# Side-chain substitutions in a minibinder against a kinase domain-containing protein

The target is a phosphoribulokinase/uridine kinase domain-containing protein from Alphaproteobacteria.

Target sequence: MTLAPDLKTICTTIAAAPFSGRRRLVAVAGAPASGKSTLADDIVGQLNADGHRAQVVPMDGFHLDNALLDQMGLRSRKGAPETFDVGGLTRLISALSQDEQVYIPRFDRSRDIAIAAAATVAPNVETVIVEGNYLLFDDTAWSALVLSWDLSVFLTVPEDVLRARLVDRWLTHDHTQAEAEARADGNDMANARRIYAKRLPCDIDVTFVS

Starting minibinder: MKAIRQFELIIAELPLAYRQIMRDMRRRRRRSSRSSGRRRRIRRSIRHRRRRFERYVDYYYERIREERRRRR

This is the structural model for those sequences.
Amino acid sequence: MTLAPDLKTICTTIAAAPFSGRRRLVAVAGAPASGKSTLADDIVGQLNADGHRAQVVPMDGFHLDNALLDQMGLRSRKGAPETFDVGGLTRLISALSQDEQVYIPRFDRSRDIAIAAAATVAPNVETVIVEGNYLLFDDTAWSALVLSWDLSVFLTVPEDVLRARLVDRWLTHDHTQAEAEARADGNDMANARRIYAKRLPCDIDVTFVS
Amino acid sequence: MKAIRQFELIIAELPLAYRQIMRDMRRRRRRSSRSSGRRRRIRRSIRHRRRRFERYVDYYYERIREERRRRR
């Protein structure tokens, strides 16, 4: 499968985007299982190979903790827009634009927890690729984030491809076919459909061709 | 009417967020006023951010107009 536009074009566009803060802030958004994390990693790899100083900052470090989700009755919906600390993310985005050194949380999938201050963004990082599901999301809590991006990228994948990838993910975690389909068709695809229905305009629409 | 109300709340909040971003950019511009290349980059970024702000405001006004047409 081939990106359209290709990775080189995406990176050339990012490198040319104007910014006035300490760092260029670029959103890479898409539905769960769209490949946005891989795309963000590939963008940073290419930018760094081209002599820029770039780093990925994932949104998933802002998951609300499971104990809080249990108290809120939202555990079964983990990954939905309401299950993230969007205020904390907003403050981090401001810090990435302004501050010399920024500490960021990371999500540990094996333990299913966010780890505070698990990585750093050094003063010399010029371009940050912020990667996450809801960075271009038409919702009262999320929508103002679009004003923070110097450039925005959305990776669109057909829903049937998303579903197949999500089913495979659950099968890898020791679910039966029926269980994997139920989980994918439930919360996962509900979130994906909300993301597509509420997508805000972006600068680069990325798809896979052929 | 709930969709229109939600869009109106967002339109009211977008200018506040935009003004904060512009204050931060002006603060940084003043600190770097000696470099002509940096000043030019900041001016391009100001124009770019203004266009992005206007793009999203226009988007929400169009959503309101579409919703009102459906109700007539």
């Amino acid at each position: 499968m081939t990106l359209a536009p290709d990775l080189k074009t995406i990176c050339t566009t990012i490198a040319a985007a104007p910014f006035s803060g300490r760092r260029r802030l670029v959103a890479v958004a898409g539905a769960p299982a769209s490949g946005k994390s891989t795309l963000a990693d590939d963008i940073v790899g290419q930018l760094n190979a081209d002599g820029h100083r770039a780093q990925v900052v994932p949104m998933d470090g802002f998951h609300l903790d499971n104990a809080l989700l249990d108290q809120m009755g939202l555990r079964s919906r983990k990954g939905a827009p309401e299950t993230f600390d969007v205020g904390g993310l907003t403050r981090l985005i401001s810090a990435l634009s302004q501050d010399e050194q920024v500490y960021i949380p990371r999500f540990d999938r094996s333990r299913d927890i966010a780890i505070a201050a698990a990585a750093t963004v050094a003063p010399n990082v010029e371009t940050v690729i912020v990667e996450g599901n809801y960075l271009l999301f038409d919702d009262t809590a999320w929508s103002a984030l679009v004003l923070s991006w110097d450039l925005s990228v959305f990776l669109t994948v057909p829903e049937d491809v998303l579903r197949a990838r999500l089913v495979d993910r659950w099968l890898t975690h020791d679910h039966t076919q029926a269980e994997a389909e139920a989980r994918a068709d439930g919360n996962d695809m509900a979130n994906a459909r909300r993301i597509y229905a509420k997508r805000l305009p972006c600068d680069i629409d990325v798809t896979f061709v052929s | 009417m709930k969709a229109i109300r939600q869009f109106e709340l967002i339109i009211a909040e977008l200018p506040l967020a935009y003004r904060q971003i512009m204050r931060d950019m002006r603060r940084r511009r003043r600190r770097s006023s000696r470099s002509s290349g940096r000043r030019r980059r900041i001016r391009r970024s100001i124009r770019h951010r203004r266009r992005r702000f206007e793009r999203y405001v226009d988007y929400y006004y169009e959503r309101i107009r579409e919703e009102r047409r459906r109700r007539r």

All structures and effects described here are computed, and none has been confirmed by experiment.

## Round 1: D24G and Y56F

Together, D24G in the binder's first helix and Y56F in its second are predicted to weaken binding. Glycine gives up the hydrogen bond from D24 to target Q98. Phenylalanine still rests against target V146 and P201, but lacks the hydroxyl that bonds to the P201 backbone. Either loss could be responsible, as could glycine's tendency to loosen a helix. The starting design remains the current lead.

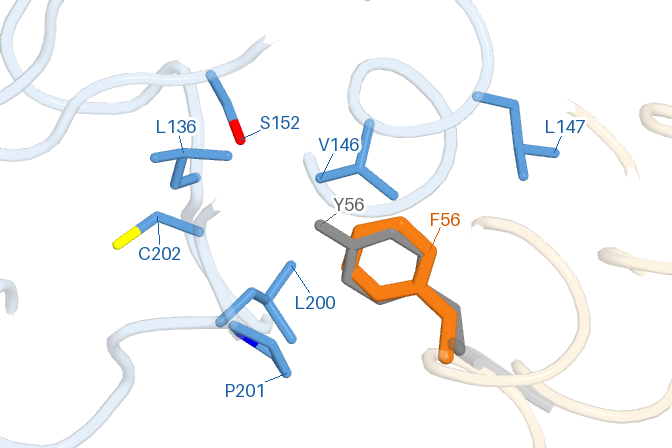
Y56F near target V146 and P201, with the old side chain gray, the new one orange and target residues blue. Here and below, any dashes link polar atoms that lie close in one sampled model; only those that persist from model to model count as bonds in the text.

## Round 2: L14F and H48R

The substitutions L14F and H48R yield a predicted weakening of binding. On the first helix, L14 meets target L147, and phenylalanine extends that contact to S143 and A144. On the second, R48 keeps the histidine's contacts with target P18 and the D150 backbone. These contacts do not explain the setback, though they show that touching more residues need not help. Neither substitution is kept.

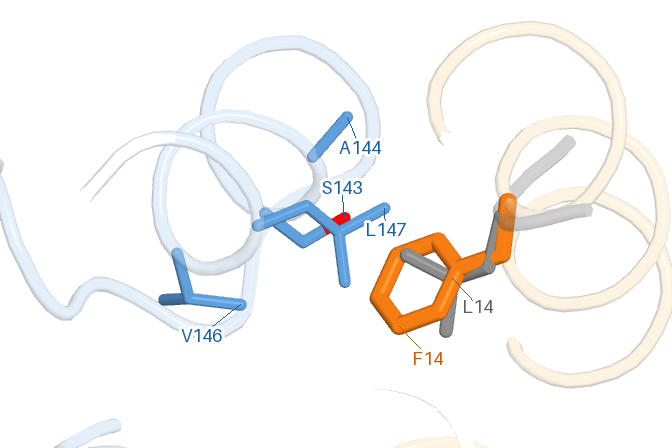
L14F beside target S143, A144 and L147.

## Round 3: R52L

R52L, in the second helix, is predicted to weaken binding. The arginine donates a hydrogen bond to the backbone of target W149 and forms a salt bridge with D203. Leucine can do neither and only grazes W149. Binder R49 picks up a bond to that backbone, but apparently does not make up for the missing long, positive side chain. R52 stays.

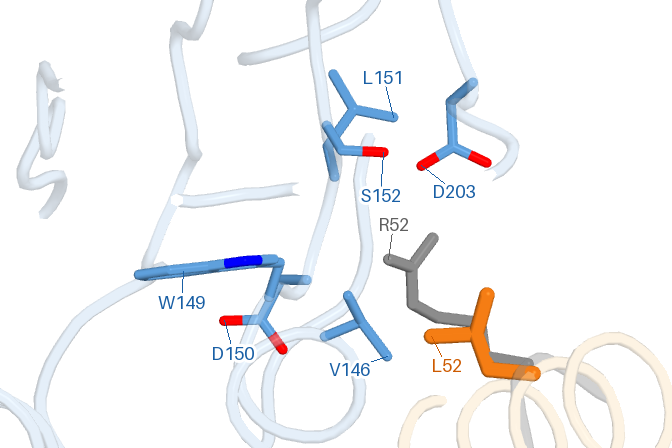
R52L with target W149, D150 and D203.

## Round 4: R28F

With R28F in the first helix, predicted binding strengthens. The arginine lies against target G21 and R22, placing positive charges close together. Phenylalanine covers the same residues with a neutral ring, so relief of repulsion is a likely explanation. Nearby, binder D24 gains a hydrogen bond to target S94, and binder R27 gains one to Q98. This design becomes the current lead.

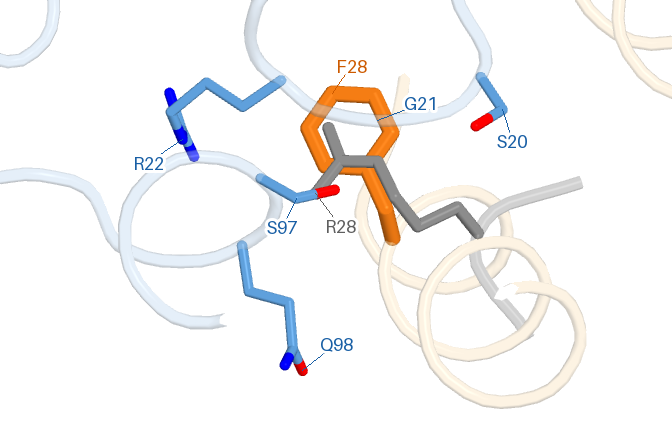
R28F next to target S20, G21, R22 and Q98.

## Round 5: P15K

P15K is also predicted to strengthen binding. Neither residue makes a lasting contact with the target, and binder I10 loses touch with target S143, so contacts do not account for the gain. Proline lacks a backbone amide hydrogen and disrupts helices, so replacing it may steady the first helix. K15 is carried forward.

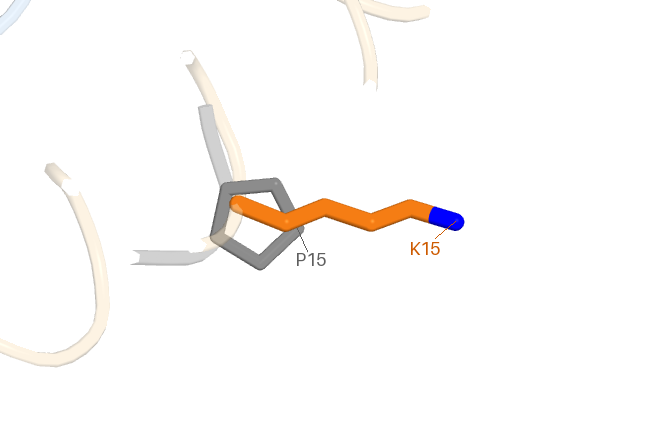
P15K, with no target residue near enough to be drawn.

## Round 6: Q6R and M25A

Combining Q6R and M25A, both in the first helix, is predicted to strengthen binding. Q6 only brushes target T140, while R6 sits near target K198, a like charge that offers no obvious benefit. M25 lies against target S20, which the smaller alanine scarcely reaches.

Binder I42 and R49 now engage S20, and S45 meets target P18, although H48 loses its bond to the target D150 backbone. Removing methionine may let the second helix settle against this loop, but the round cannot separate the two substitutions. Both enter the current lead.

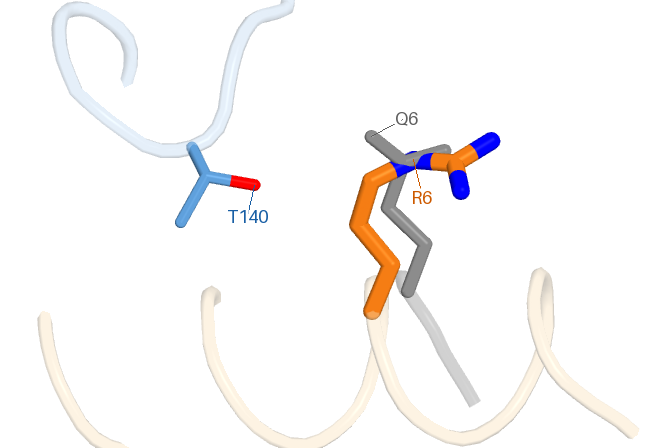
Q6R near target T140.

## Round 7: I4V

I4V leaves predicted binding essentially unchanged. This position, early in the first helix, has no stable target contact with either side chain, so trimming a carbon probably matters little. Elsewhere, binder R6 gains a salt bridge to target D138, and D24 stops resting against target Q98. The current lead keeps I4.

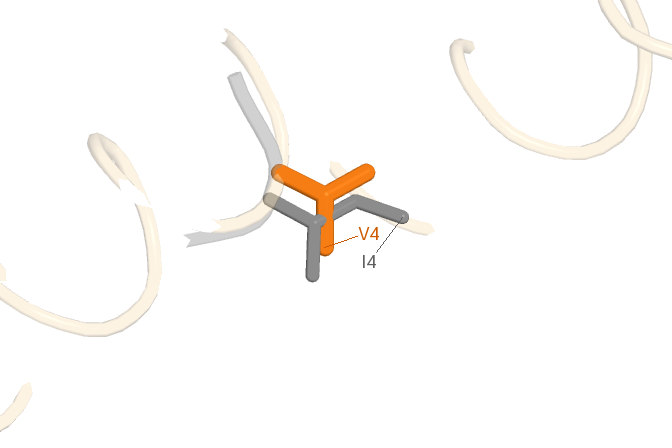
I4V, with no target residue within drawing range.

## Round 8: R52K

Predicted binding holds about steady with R52K. In the current lead, R52 lies against target L147, bonds to the backbones of W149 and D150, and pairs with D203. Lysine retains the W149 bond and the D203 salt bridge, the very interactions leucine lost in round 3. The comparison suggests that this position needs a long, positive hydrogen-bond donor, and that either basic residue serves. R52 is retained.

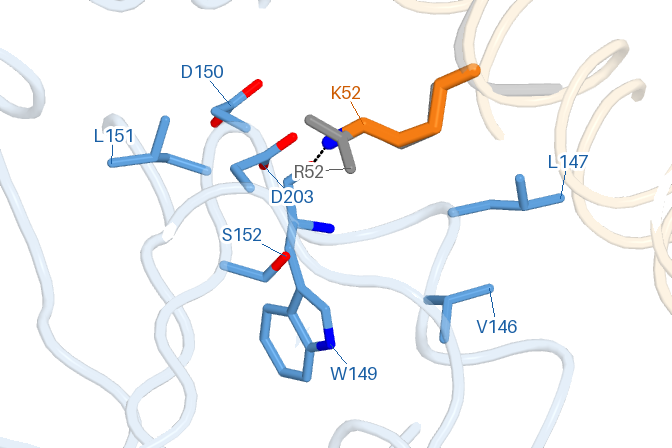
R52K among target L147, W149, D150 and D203.

## Round 9: R63N

R63N, late in the second helix, has little effect on predicted binding. The shorter, neutral asparagine loses the salt bridge to target D138, while binder R6 forms one with that same aspartate. R6 may be compensating, or the original bridge may contribute little, as is common for exposed ion pairs. The current lead stands.

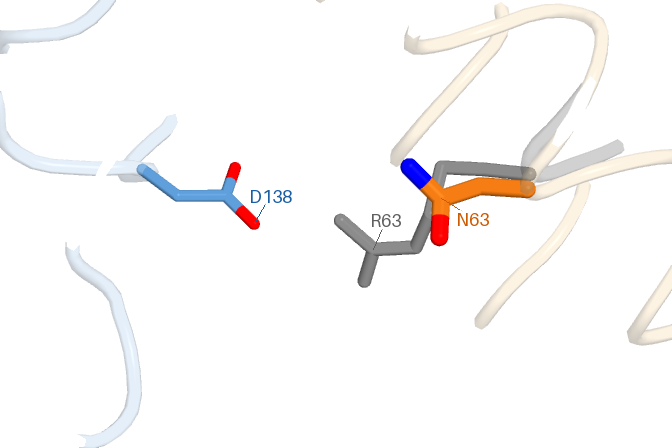
R63N and target D138.

## Round 10: Y56N

Y56N is predicted to weaken binding. Asparagine still touches target V146, but loses both the nonpolar contact with P201 and the hydrogen bond to its backbone. Tyrosine seems suited to this spot because its ring spans the hydrophobic residues and holds a hydroxyl within reach of the backbone. Round 1 fits that reading, although only this round tests the position alone. Y56 stays.

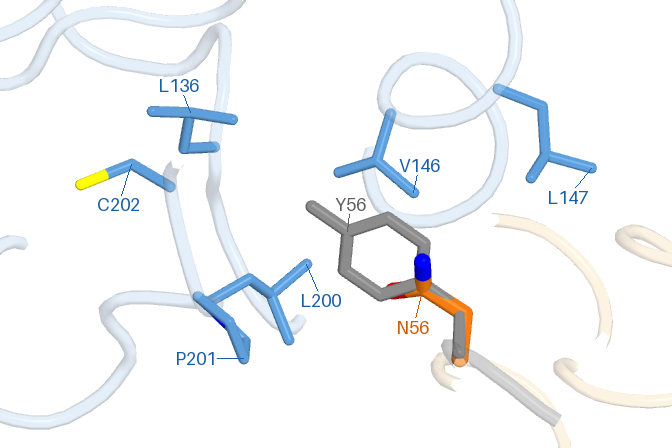
Y56N with target V146, L200 and P201.

## Round 11: Y18I

Making Y18I in the first helix weakens binding in the prediction. Tyrosine only skims target L147, and isoleucine makes no consistent contact. The wider changes are more informative: binder I10 loses target T140, binder L14 loses A144, and binder I21 loses L147. Despite some new contacts elsewhere, the branched side chain may be changing how this helix sits on the target. The substitution is dropped.

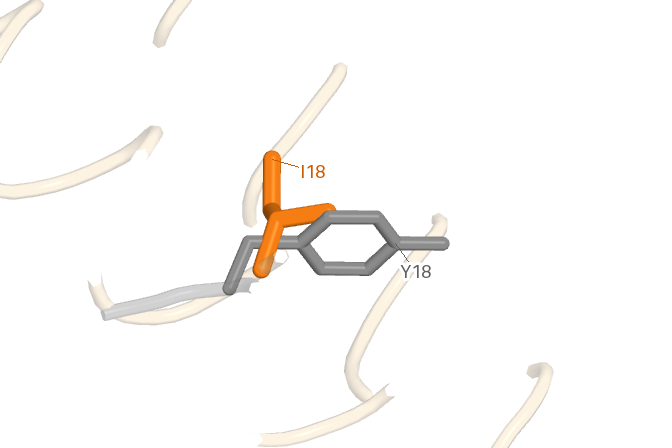
Y18I, with the old binder overlaid on the new pose and no target residue close enough to show.

## Round 12: E13Q, Y18H, S32A and Y59W

As a group, E13Q, Y18H, S32A and Y59W are predicted to strengthen binding. In the first helix, E13 hardly reaches target A144, whereas Q13 hydrogen-bonds to the T140 backbone. Its neutral amide may also suit the neighborhood of target D138 and D139 better than an acid does. H18 skims target L147 as tyrosine did, keeping a flat ring where isoleucine fared poorly. Loop position 32 stays clear of the target.

In the second helix, W59 keeps the tyrosine's contacts with target L200 and P201, and its larger ring also reaches D138. Elsewhere, binder R6 pairs with target D138, F28 shifts from target R22 toward S20, and R41 meets target P18. No single substitution can take the credit, and all four join the current lead.

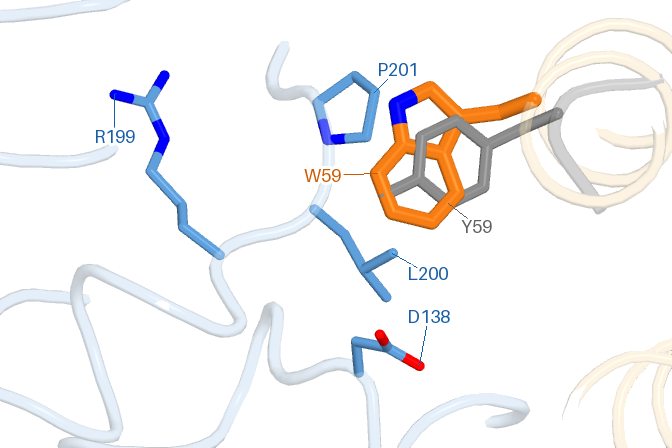
Y59W against target D138, L200 and P201.

## Round 13: L9T and I21H

The first-helix pair L9T and I21H makes no appreciable difference to predicted binding. The shorter threonine largely withdraws from target T140. Histidine preserves the contact that I21 makes with target L147 and adds S148. Both may be tolerated, or a loss at one position may cancel a gain at the other. Neither is adopted.

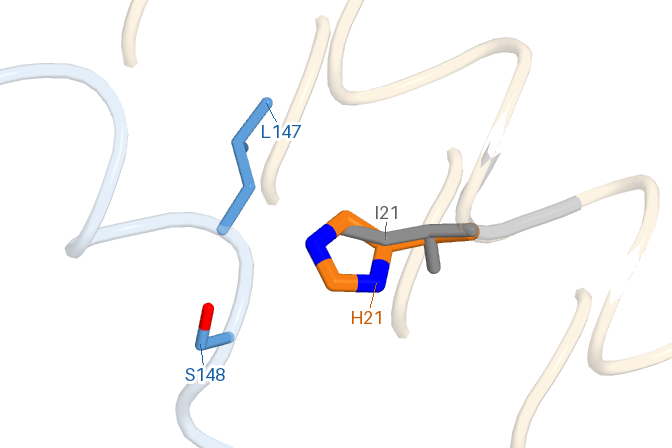
I21H beside target L147 and S148.

## Round 14: S35D

With S35D, predicted binding stays about the same. Neither serine nor aspartate engages the target from this loop between the binder's helices, so the added negative charge presumably has little to act on. The current lead keeps S35.

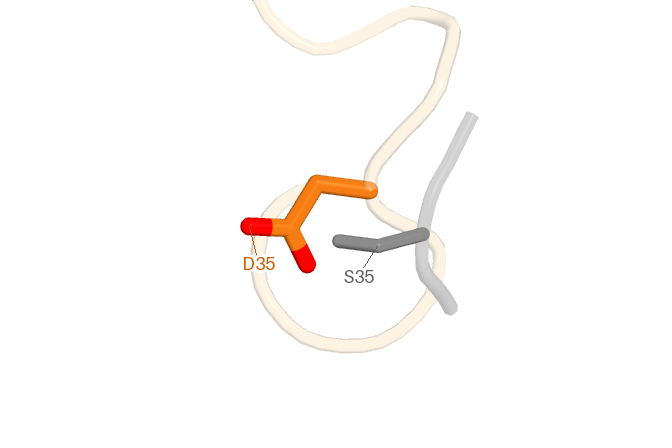
S35D, with no target residue close enough to appear.

## Round 15: I21F and A25L

Introducing I21F and A25L into the first helix is predicted to weaken binding. F21 leaves target L147 and only brushes S20, while L25 restores a substantial contact with S20. Binder D24 loses its hydrogen bond to target Q98, and R41 loses touch with target P18.

The added bulk may crowd the target's S20 loop. That would fit round 6, where position 25 shrank, and round 13, where H21 kept its hold on L147, but neither position is tested alone. Both substitutions are discarded.

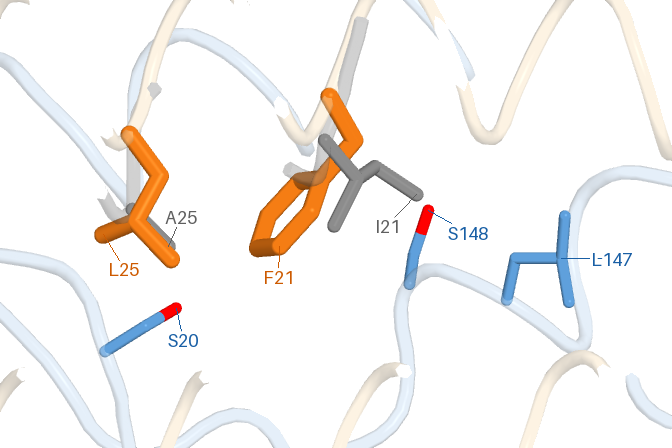
I21F and A25L near target S20, L147 and S148.

## Round 16: R50H

R50H is predicted to leave binding much as it is. Although it lies in the second helix beside the interface residue R49, position 50 has no persistent target contact as either arginine or histidine, which probably explains its tolerance. The current lead is unchanged.

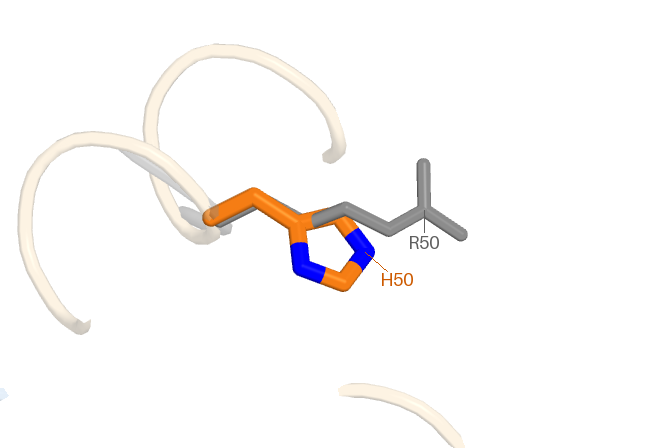
R50H, with no target residue in range to be drawn.

## The final design and what the predictions favor

The best design is the one from round 12, carrying Q6R, E13Q, P15K, Y18H, M25A, R28F, S32A and Y59W. It is predicted to bind far more strongly than the starting design, and its interface is modelled with confidence.

Final sequence: MKAIRRFELIIAQLKLAHRQIMRDARRFRRRASRSSGRRRRIRRSIRHRRRRFERYVDWYYERIREERRRRR

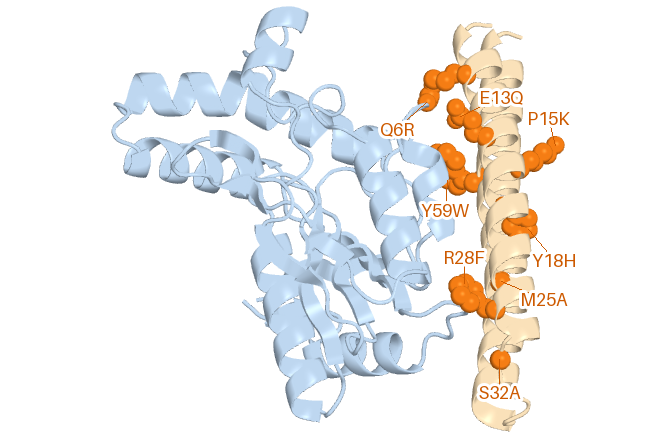
The final complex, with the target pale blue, the binder pale orange and side chains that differ from the start as orange spheres.

On the binder's second helix, the predictions favor a long, positive side chain at 52, able to bond to the target backbone around W149, and tyrosine at 56, bridging target V146 and P201. Tryptophan at 59 lies over target L200 and P201, though its benefit is seen only in combination. In the final model, binder R49 and R55 pair with target D150 and D203, Y60 bonds to target D138, and R41, I42, R44 and S45 line the target loop from P18 to S20. None of these last positions is varied.

On the first helix, the predictions favor a neutral ring at 28, near target G21, and lysine over proline at 15. Binder L14 and I21, together with F53 from the second helix, give target L147 a nonpolar partner surface. Evidence from combined substitutions also supports a small residue at 25 and hydrogen-bonding side chains at 13 and 24, facing target T140 and Q98.

The predictions disfavor positive charge at binder position 28 beside target R22, leucine at 52, asparagine at 56 and isoleucine at 18. Less certainly, they argue against extra bulk at 14, or at 21 and 25 together. Binder positions 4, 35, 50 and 63 tolerate the substitutions tried, with no predicted gain.